Antibody Fv mutants against a RelE/ParE family toxin

The target is a type II toxin-antitoxin system RelE/ParE family toxin from Oxalobacteraceae.

Target sequence: MARQIIWSDSATEDIEAIADRIAQDSQSNASRVVKKILAVADDLDRFPHLGAVVPEANDANLRQRIVFHYRLIYRIELDTINILAVIHARRRLRNR

Starting Fv, numbered sequentially along each chain: VH: QVELVQSGAEVKKPGESLKISCKGSGYIFTLRFIGWVRQAPGKGLEWMGIIYPKDSNKRYSPSFQGQVTISADKSISTAYLQWSSLKASDTAMYYCARLRIRNGNFFIQYWGQGTLVTVSS VL: DIALTQPASVSGSPGQSITISCTGTSSDVEYIDRISWYQQHPGKAPKLMIYEASKRASGVSNRFSGSKSGNTASLTISGLQAEDEADYYCSSFDDSSYAIVFGGGTKLTVL

The predicted pose of the binder on its target:
């Protein structure tokens, strides 16, 4: 059974803030970056364990993918994949 | 600014079909749950159902299951509520609602302005 | 099934404090922790005032406060003003039906 991919409010706020920041310079580039992040997230249910384990967490179900300069952080659950954060690659998860 | 703009008031006859809309702006539409709330004249608020526009997964309140269709067109950031055959008892104000999720809880953070639907012979 | 009961009406004078109750039907108090409060002026859409029983929504005056005890949530309005005259609804989320449940609403009259 395919897992439903759900974005937390926090992760949705993250990607919205990223889009707003990029749009100050280029609306088309903001759209391109958002579309790519969303596309990577939409594909997570095919191979959810392909993402690396989040190095600062002690939880094998907390995974990440790198998209441009961002960490797309998600949790694998029985029926869902929960997108938890989209943070800059140099930032730690708990530094929110 | 987050905004939910609903289609205009409707005057219909029993048996006619109707599709009303709710356009979301100021946020990424596909990633936020949208709900529908009914308020009959002089009455309280009634929950109708919810949709996640990203995948069109939806759930209806038992009172409205089979009575309405909730849908979304994510290419134009719009959610819909539709009836195949209106009844006089469908006369009400209809609100779309953007939900927030916290700790497994859903609540309504933003409301549309409402669409008055009047069904009379 | 969650059911939320509110008084049909309450009234107060300018400057007073009033409290609107919202009482659940179950000993499981978890859904009381999820109570939200909405204000609705005549002819207008509702507005979120309180969420998670006691958290004030952005831009809402600190005259509005939420609390809970047992299976009852309360909305308290201090320093009552004429513009507080409106209908007030509590709501909670029912996990089993994946639905929001509203109380019947309370009409606040400012005398």
């Amino acid at each position: 059974m395919a897992r439903q991919i759900i974005w937390s409010d926090s992760a949705t706020e993250d990607i919205e803030a990223i889009a707003d920041r990029i749009a100050q310079d280029s609306q088309s580039n903001a759209s391109r970056v958002v579309k790519k992040i969303l596309a990577v997230a939409d594909d997570l249910d095919r191979f959810p364990h392909l993402g690396a384990v989040v190095p600062e967490a002690n939880d094998a179900n907390l995974r990440q993918r790198i998209v441009f300069h961002y960490r797309l952080i998600y949790r694998i659950e029985l029926d869902t994949i929960n997108i938890l954060a989209v943070i800059h690659a140099r930032r730690r998860l708990r530094n929110r | 600014q987050v905004e939910l703009v609903q289609s205009g008031a409707e005057v219909k006859k029993p048996g006619e079909s109707l599709k009303i809309s709710c356009k979301g702006s100021g946020y990424i539409f596909t990633l936020r749950f949208i709900g529908w709330v009914r308020q009959a004249p002089g009455k309280g608020l009634e929950w109708m159902g919810i949709i996640y526009p990203k995948d069109s997964n939806k759930r209806y309140s038992p009172s409205f299951q089979g009575q309405v269709t909730i849908s979304a067109d994510k290419s134009i950031s719009t959610a819909y509520l539709q009836w195949s055959s209106l009844k006089a008892s469908d006369t009400a104000m209809y609100y779309c609602a953007r939900l927030r999720i916290r700790n497994g809880n859903f609540f309504i953070q933003y409301w549309g302005q409402g669409t008055l639907v009047t069904v009379s012979s | 099934d969650i059911a939320l009961t509110q008084p049909a009406s309450v009234s107060g004078s300018p400057g007073q404090s009033i409290t609107i109750s919202c009482t659940g039907t179950s000993s499981d108090v978890e859904y009381i922790d999820r109570i939200s409060w909405y204000q609705q002026h005549p002819g207008k859409a509702p507005k979120l005032m309180i969420y998670e029983a006691s958290k004030r929504a952005s831009g809402v005056s600190n005259r509005f406060s939420g609390s809970k005890s047992g299976n009852t949530a309360s909305l308290t309005i201090s320093g009552l003003q004429a513009e507080d005259e409106a209908d007030y609804y509590c709501s909670s989320f029912d996990d089993s039906s994946y639905a929001i449940v509203f109380g019947g609403g309370t009409k606040l009259t400012v005398l």

All structures and outcomes here come from computed predictions of the interface, not from measurements.

1. Problem: What does N to G at position 57 of VH, in CDR-H2, do to the starting baseline? Solution: The modelled interface deteriorates. VH N57 rests against target Q4, whereas the mutant cannot be placed reliably. Glycine removes that side chain and may also loosen the loop.

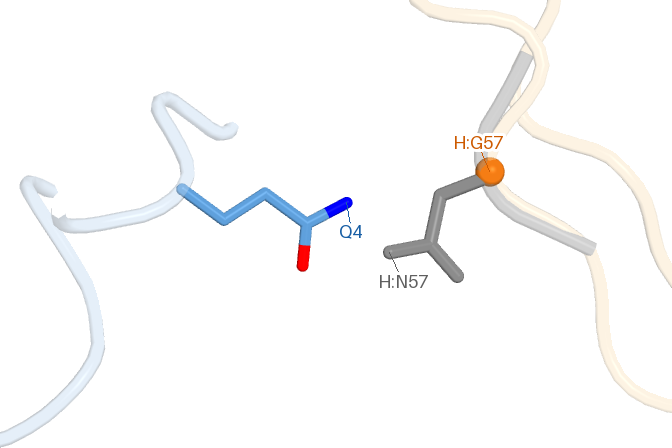
VH N to G at position 57 beside target Q4, with the old side chain gray, the new one orange and target residues blue. Throughout, dashed lines are the polar contacts of just the one model drawn; a bond that most other predictions lack is treated as absent in the text.

2. Problem: How does R to S at position 100 of VH, in CDR-H3, fare? Solution: Predicted affinity is higher, and this mutant becomes the baseline. Arginine lies against target D9 and forms a salt bridge with it; serine makes a hydrogen bond instead. The charge pair may not repay the cost of accommodating a long, flexible side chain.

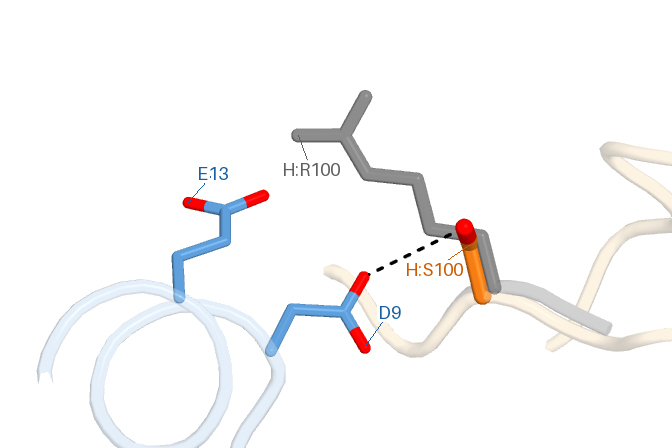
VH R to S at position 100, with target D9 and E13.

3. Problem: What follows from S to T at position 100 of VH? Solution: The modelled interface deteriorates sharply. Serine hydrogen-bonds to target D9, but no dependable pose emerges with threonine. Since the hydroxyl is retained, branching next to the backbone may be the difficulty.

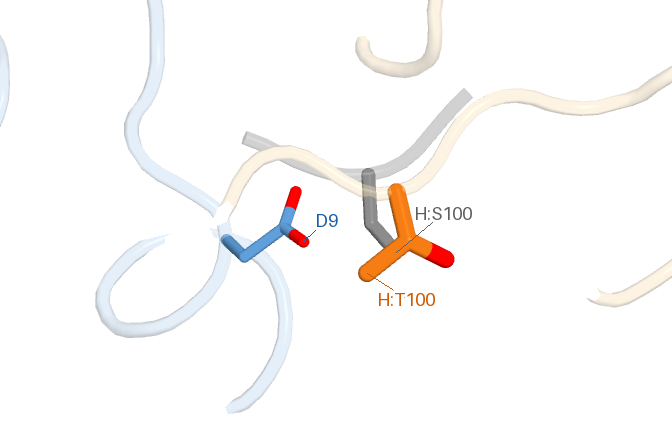
VH S to T at position 100, with target D9.

4. Problem: What is the effect of Y to M at position 52 of VH, in CDR-H2? Solution: Predicted affinity is lower. Tyrosine lies against target I6 and hydrogen-bonds to the backbone of target W7. The mutant's placement is uncertain, but methionine lacks both the ring and the hydroxyl, which plausibly explains the loss.

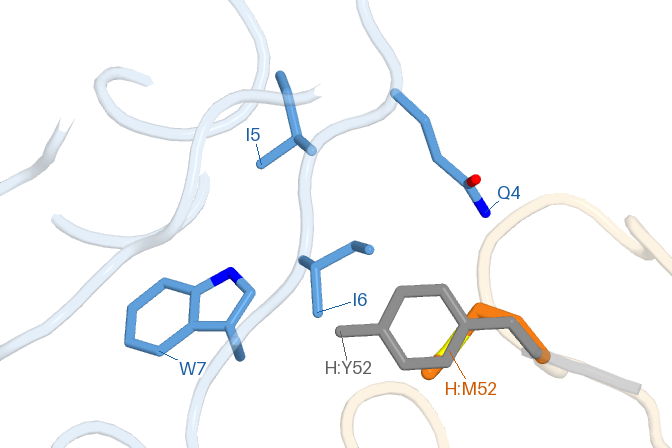
VH Y to M at position 52, with target Q4 through W7.

5. Problem: How does L to V at position 31 of VH, in CDR-H1, compare? Solution: It gives much lower predicted affinity. Leucine nestles among target W7, T12 and L38, while the mutant has no trustworthy pose. Valine is probably too short to fill this largely hydrophobic patch.

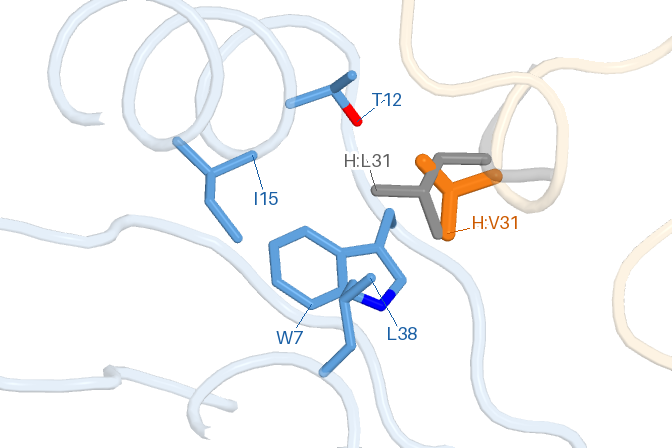
VH L to V at position 31, with target W7, T12, I15 and L38.

6. Problem: What happens with Y to R at position 52 of VH? Solution: The modelled interface deteriorates greatly. The mutant does not dock convincingly; a flexible, charged side chain is presumably a poor substitute for a ring that covers target I6 and presents a hydroxyl to the target W7 backbone.

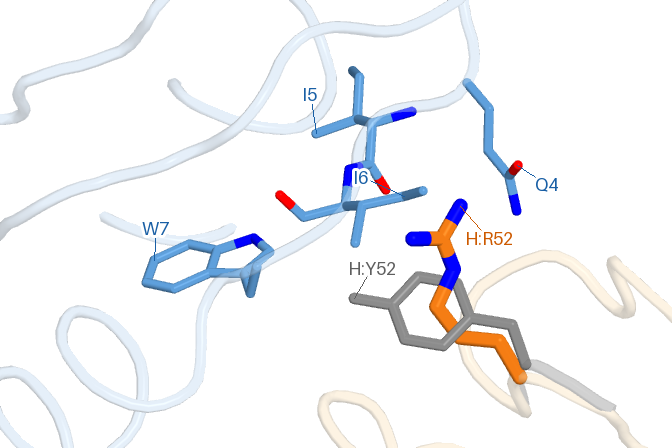
VH Y to R at position 52, laid onto the baseline pose, with target Q4 through W7.

7. Problem: What does Y to R at position 27 of VH, in CDR-H1, change? Solution: Predicted affinity is lower. Tyrosine only grazes target E16, whereas arginine touches target A19, forms a salt bridge with D20 and hydrogen-bonds to Q27. VH I28 gains contact with target T12 but loses its backbone hydrogen bond to target E16. VH L31 also leaves target T12, and VH S100 loses its bond to target D9. These losses appear to outweigh the gains.

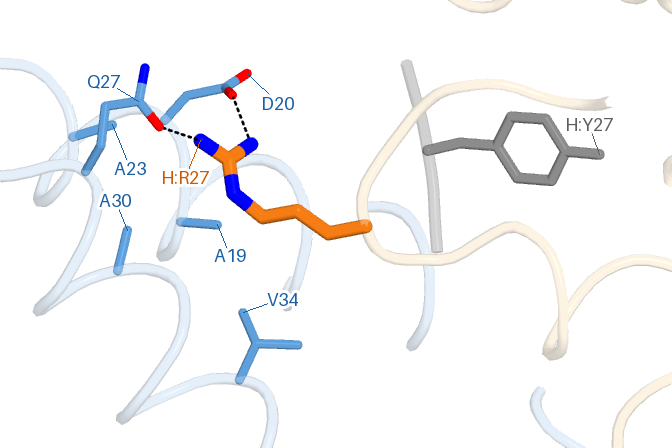
VH Y to R at position 27, with the baseline laid onto the new pose, near target A19, D20 and Q27.

8. Problem: What comes of I to N at position 101 of VH, in CDR-H3? Solution: The modelled interface improves greatly, and the mutation joins the baseline. Isoleucine hydrogen-bonds to target D9 only through its own backbone. Asparagine keeps that bond, adds a backbone-to-backbone bond with D9 and hydrogen-bonds to the target W7 backbone. A short amide seems well suited to fastening the loop to this exposed main chain.

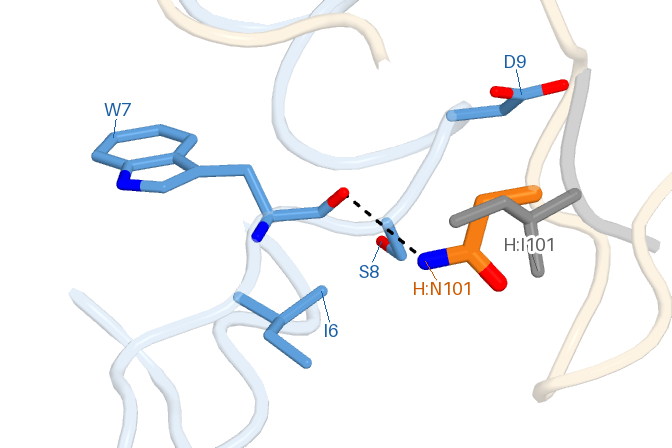
VH I to N at position 101, with target I6 through D9.

9. Problem: How does S to Y at position 100 of VH fare? Solution: Predicted affinity is about the same, so serine stays. Packing against target D9 replaces the hydrogen bond to it. VH R32 also gains packing against that aspartate, while VH K54 loses contact with target W7. The changes may simply cancel.

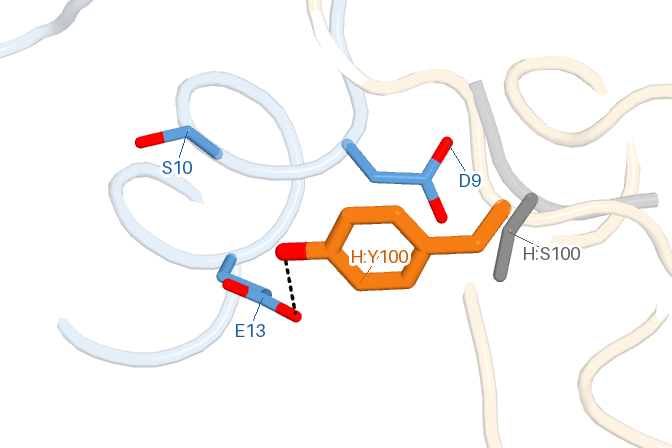
VH S to Y at position 100, with target D9, S10 and E13.

10. Problem: What is the effect of F to Q at position 33 of VH, in CDR-H1? Solution: The modelled interface deteriorates. Phenylalanine leans on target I6, but glutamine makes no lasting contact with the target. This hydrophobic spot probably prefers a nonpolar partner.

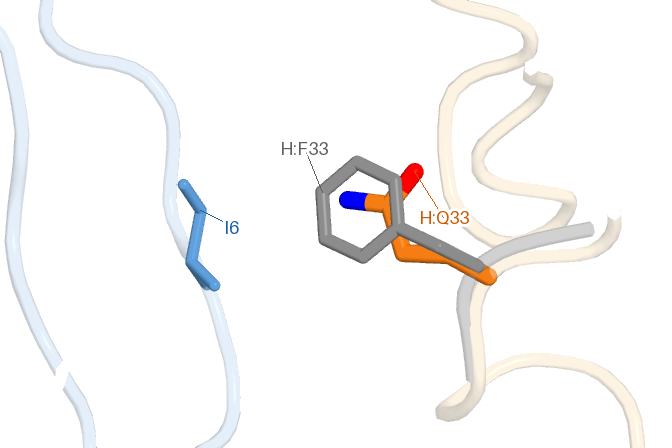
VH F to Q at position 33, with target I6.

11. Problem: What follows from N to G at position 103 of VH, in CDR-H3? Solution: The modelled interface is essentially unchanged, and the baseline keeps asparagine. Neither residue consistently touches the target, which fits the neutral result.

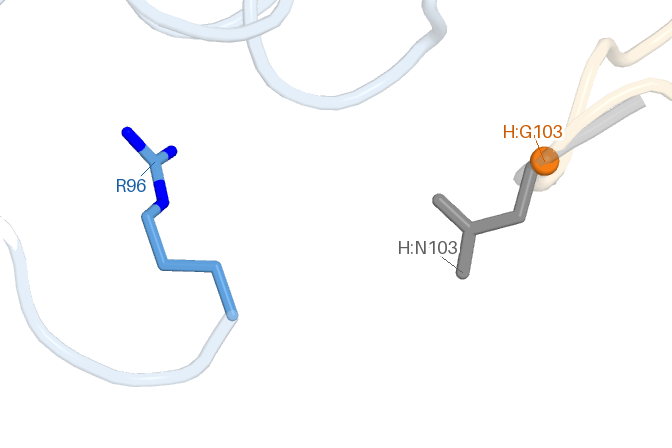
VH N to G at position 103, with target R96.

12. Problem: What happens with Y to P at position 52 of VH? Solution: Predicted affinity is far lower. Proline gives up tyrosine's contacts with target I6 and W7 and merely brushes Q4. VH K54 also loses target I5 and W7, and VH D55 loses its hydrogen bond to target Q4, suggesting that proline disturbs the wider loop.

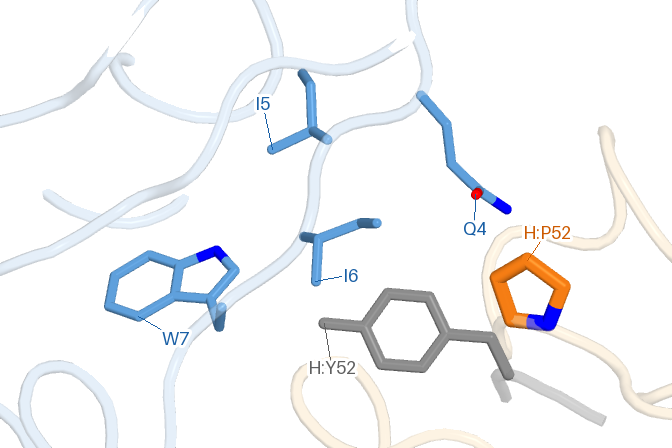
VH Y to P at position 52, with target Q4 through W7.

13. Problem: How does N to E at position 101 of VH compare? Solution: This mutant has lower predicted affinity. Glutamate touches target S8 and still hydrogen-bonds with D9, but the bond to the target W7 backbone disappears, as does the one from VH S100 to target D9. Its negative charge also sits close to that aspartate, probably causing repulsion.

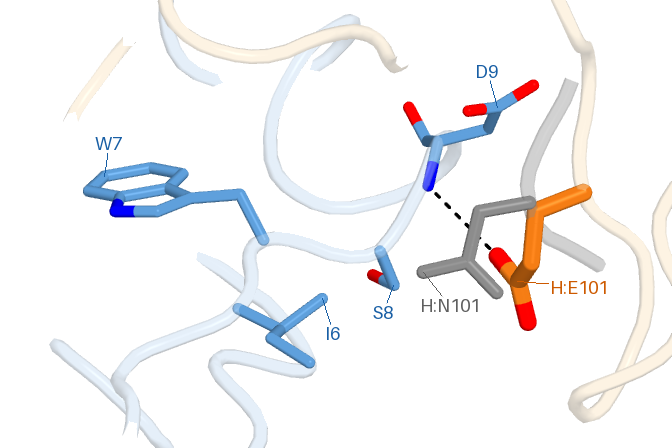
VH N to E at position 101, with target I6 through D9.

14. Problem: What does S to K at position 100 of VH do? Solution: The modelled interface deteriorates markedly. In place of serine's hydrogen bond, lysine lies against target D9 and forms salt bridges with D9 and E13. However, VH N101 loses its bond to the target W7 backbone, which may matter more than the added charge pairs.

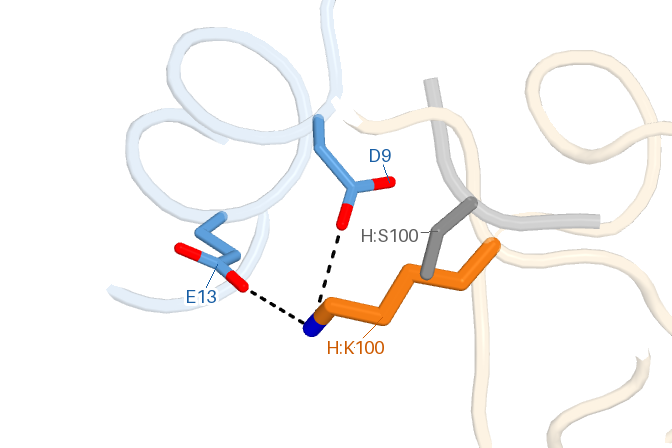
VH S to K at position 100, with target D9 and E13.

15. Problem: What comes of L to R at position 99 of VH, in CDR-H3? Solution: Predicted affinity is higher, making this mutant the baseline. Neither residue holds a steady contact with the target. VH R102 gains packing against target D9, while VH S100 loses its hydrogen bond there. The effect may be indirect, through loop shape or charge, but the contacts do not settle it.

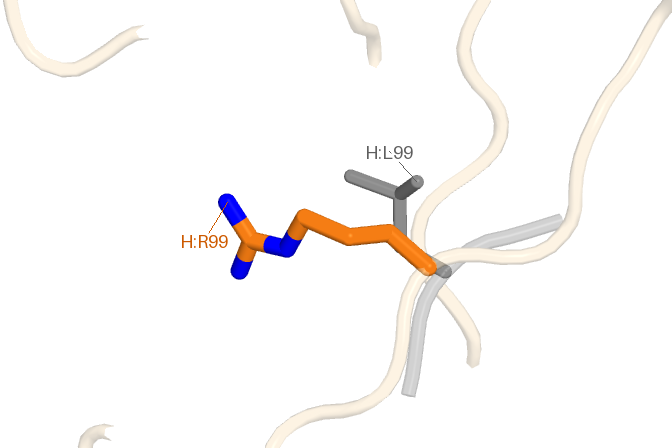
VH L to R at position 99, with no target residue close enough to draw.

16. Problem: What is the effect of N to L at position 101 of VH? Solution: The modelled interface deteriorates severely. Of asparagine's hydrogen bonds, leucine retains only that from its own backbone to target D9, and VH R102 stops packing against that aspartate. Without an amide, the loop probably loses its hold on the target's main chain.

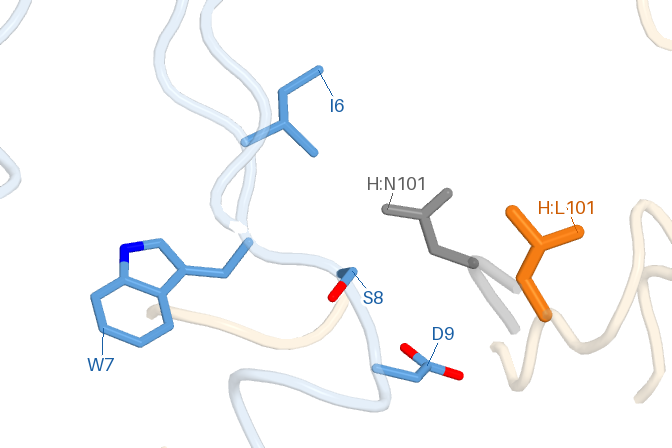
VH N to L at position 101, with target I6 through D9.

17. Problem: How does N to Y at position 57 of VH fare? Solution: Predicted affinity is much lower. Tyrosine still touches target Q4, but VH N101 loses its bonds to the backbone of target W7 and D9, and VH R102 loses its packing on target D9. The bulky ring may shift the Fv enough to unsettle CDR-H3.

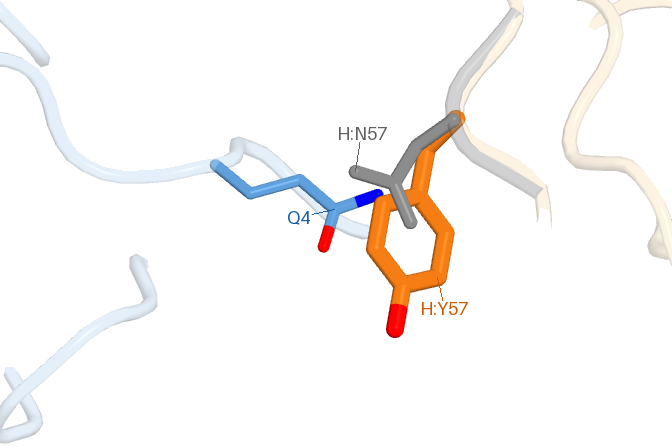
VH N to Y at position 57, with target Q4.

18. Problem: What follows from D to L at position 55 of VH, in CDR-H2? Solution: The modelled interface deteriorates greatly. Aspartate hydrogen-bonds to target Q4, whereas leucine meets target W7 in a different binding pose. The polar contact may help set the Fv's orientation.

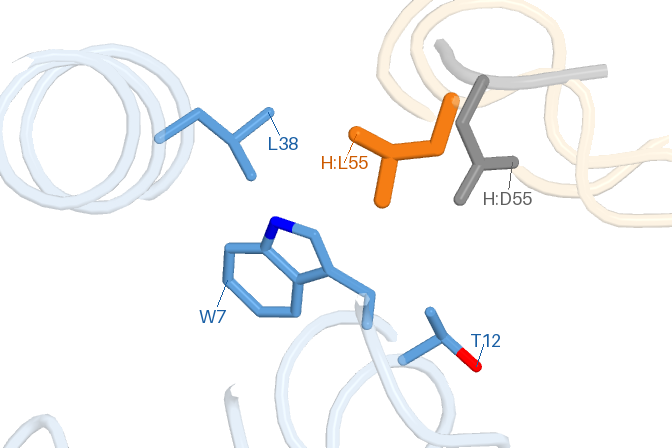
VH D to L at position 55, with the baseline laid onto the new pose, near target W7, T12 and L38.

The best design carries three VH mutations: L to R at position 99, R to S at position 100 and I to N at position 101. Its predicted affinity is far higher than that of the starting Fv, and its interface is modelled with confidence.

Final Fv: VH: QVELVQSGAEVKKPGESLKISCKGSGYIFTLRFIGWVRQAPGKGLEWMGIIYPKDSNKRYSPSFQGQVTISADKSISTAYLQWSSLKASDTAMYYCARRSNRNGNFFIQYWGQGTLVTVSS VL: DIALTQPASVSGSPGQSITISCTGTSSDVEYIDRISWYQQHPGKAPKLMIYEASKRASGVSNRFSGSKSGNTASLTISGLQAEDEADYYCSSFDDSSYAIVFGGGTKLTVL

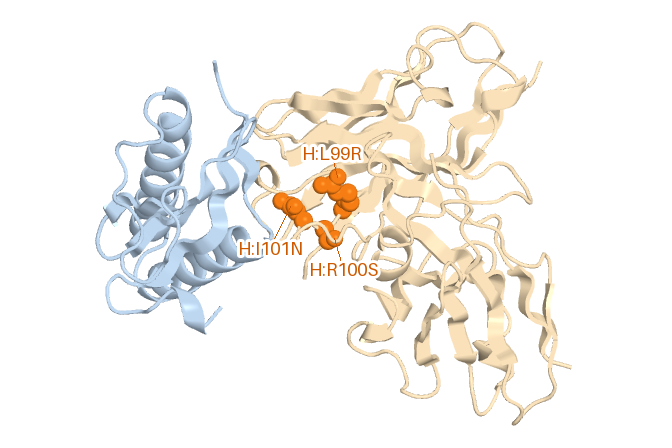
The final complex, with the target pale blue, the Fv pale orange and side chains that differ from the start as orange spheres.

The predictions favor a binder that hydrogen-bonds to the target's main chain from W7 to D9, using tyrosine at VH 52 and asparagine at VH 101. They also favor nonpolar cover alongside, with VH L31 reaching target W7, T12 and L38, and the rings of VH F33 and Y52 over target I6. Near target Q4, the compact polar VH D55 and N57 are preferred.

In the final model, VH R32 pairs with target D9 and E16, VH K54 with target D42, and VH R102 with target D9 and E13, although no mutation tests these positions directly. Arginine is favored over leucine at VH 99, while VH 100 does better with serine or tyrosine than with arginine, lysine or threonine.

The predictions disfavor shortening VH L31, removing the rings at VH 33 or 52, placing glycine or a bulky ring at VH 57, making VH 55 hydrophobic, and making VH 101 hydrophobic or acidic. They also weigh against new salt bridges that come at the expense of backbone hydrogen bonds.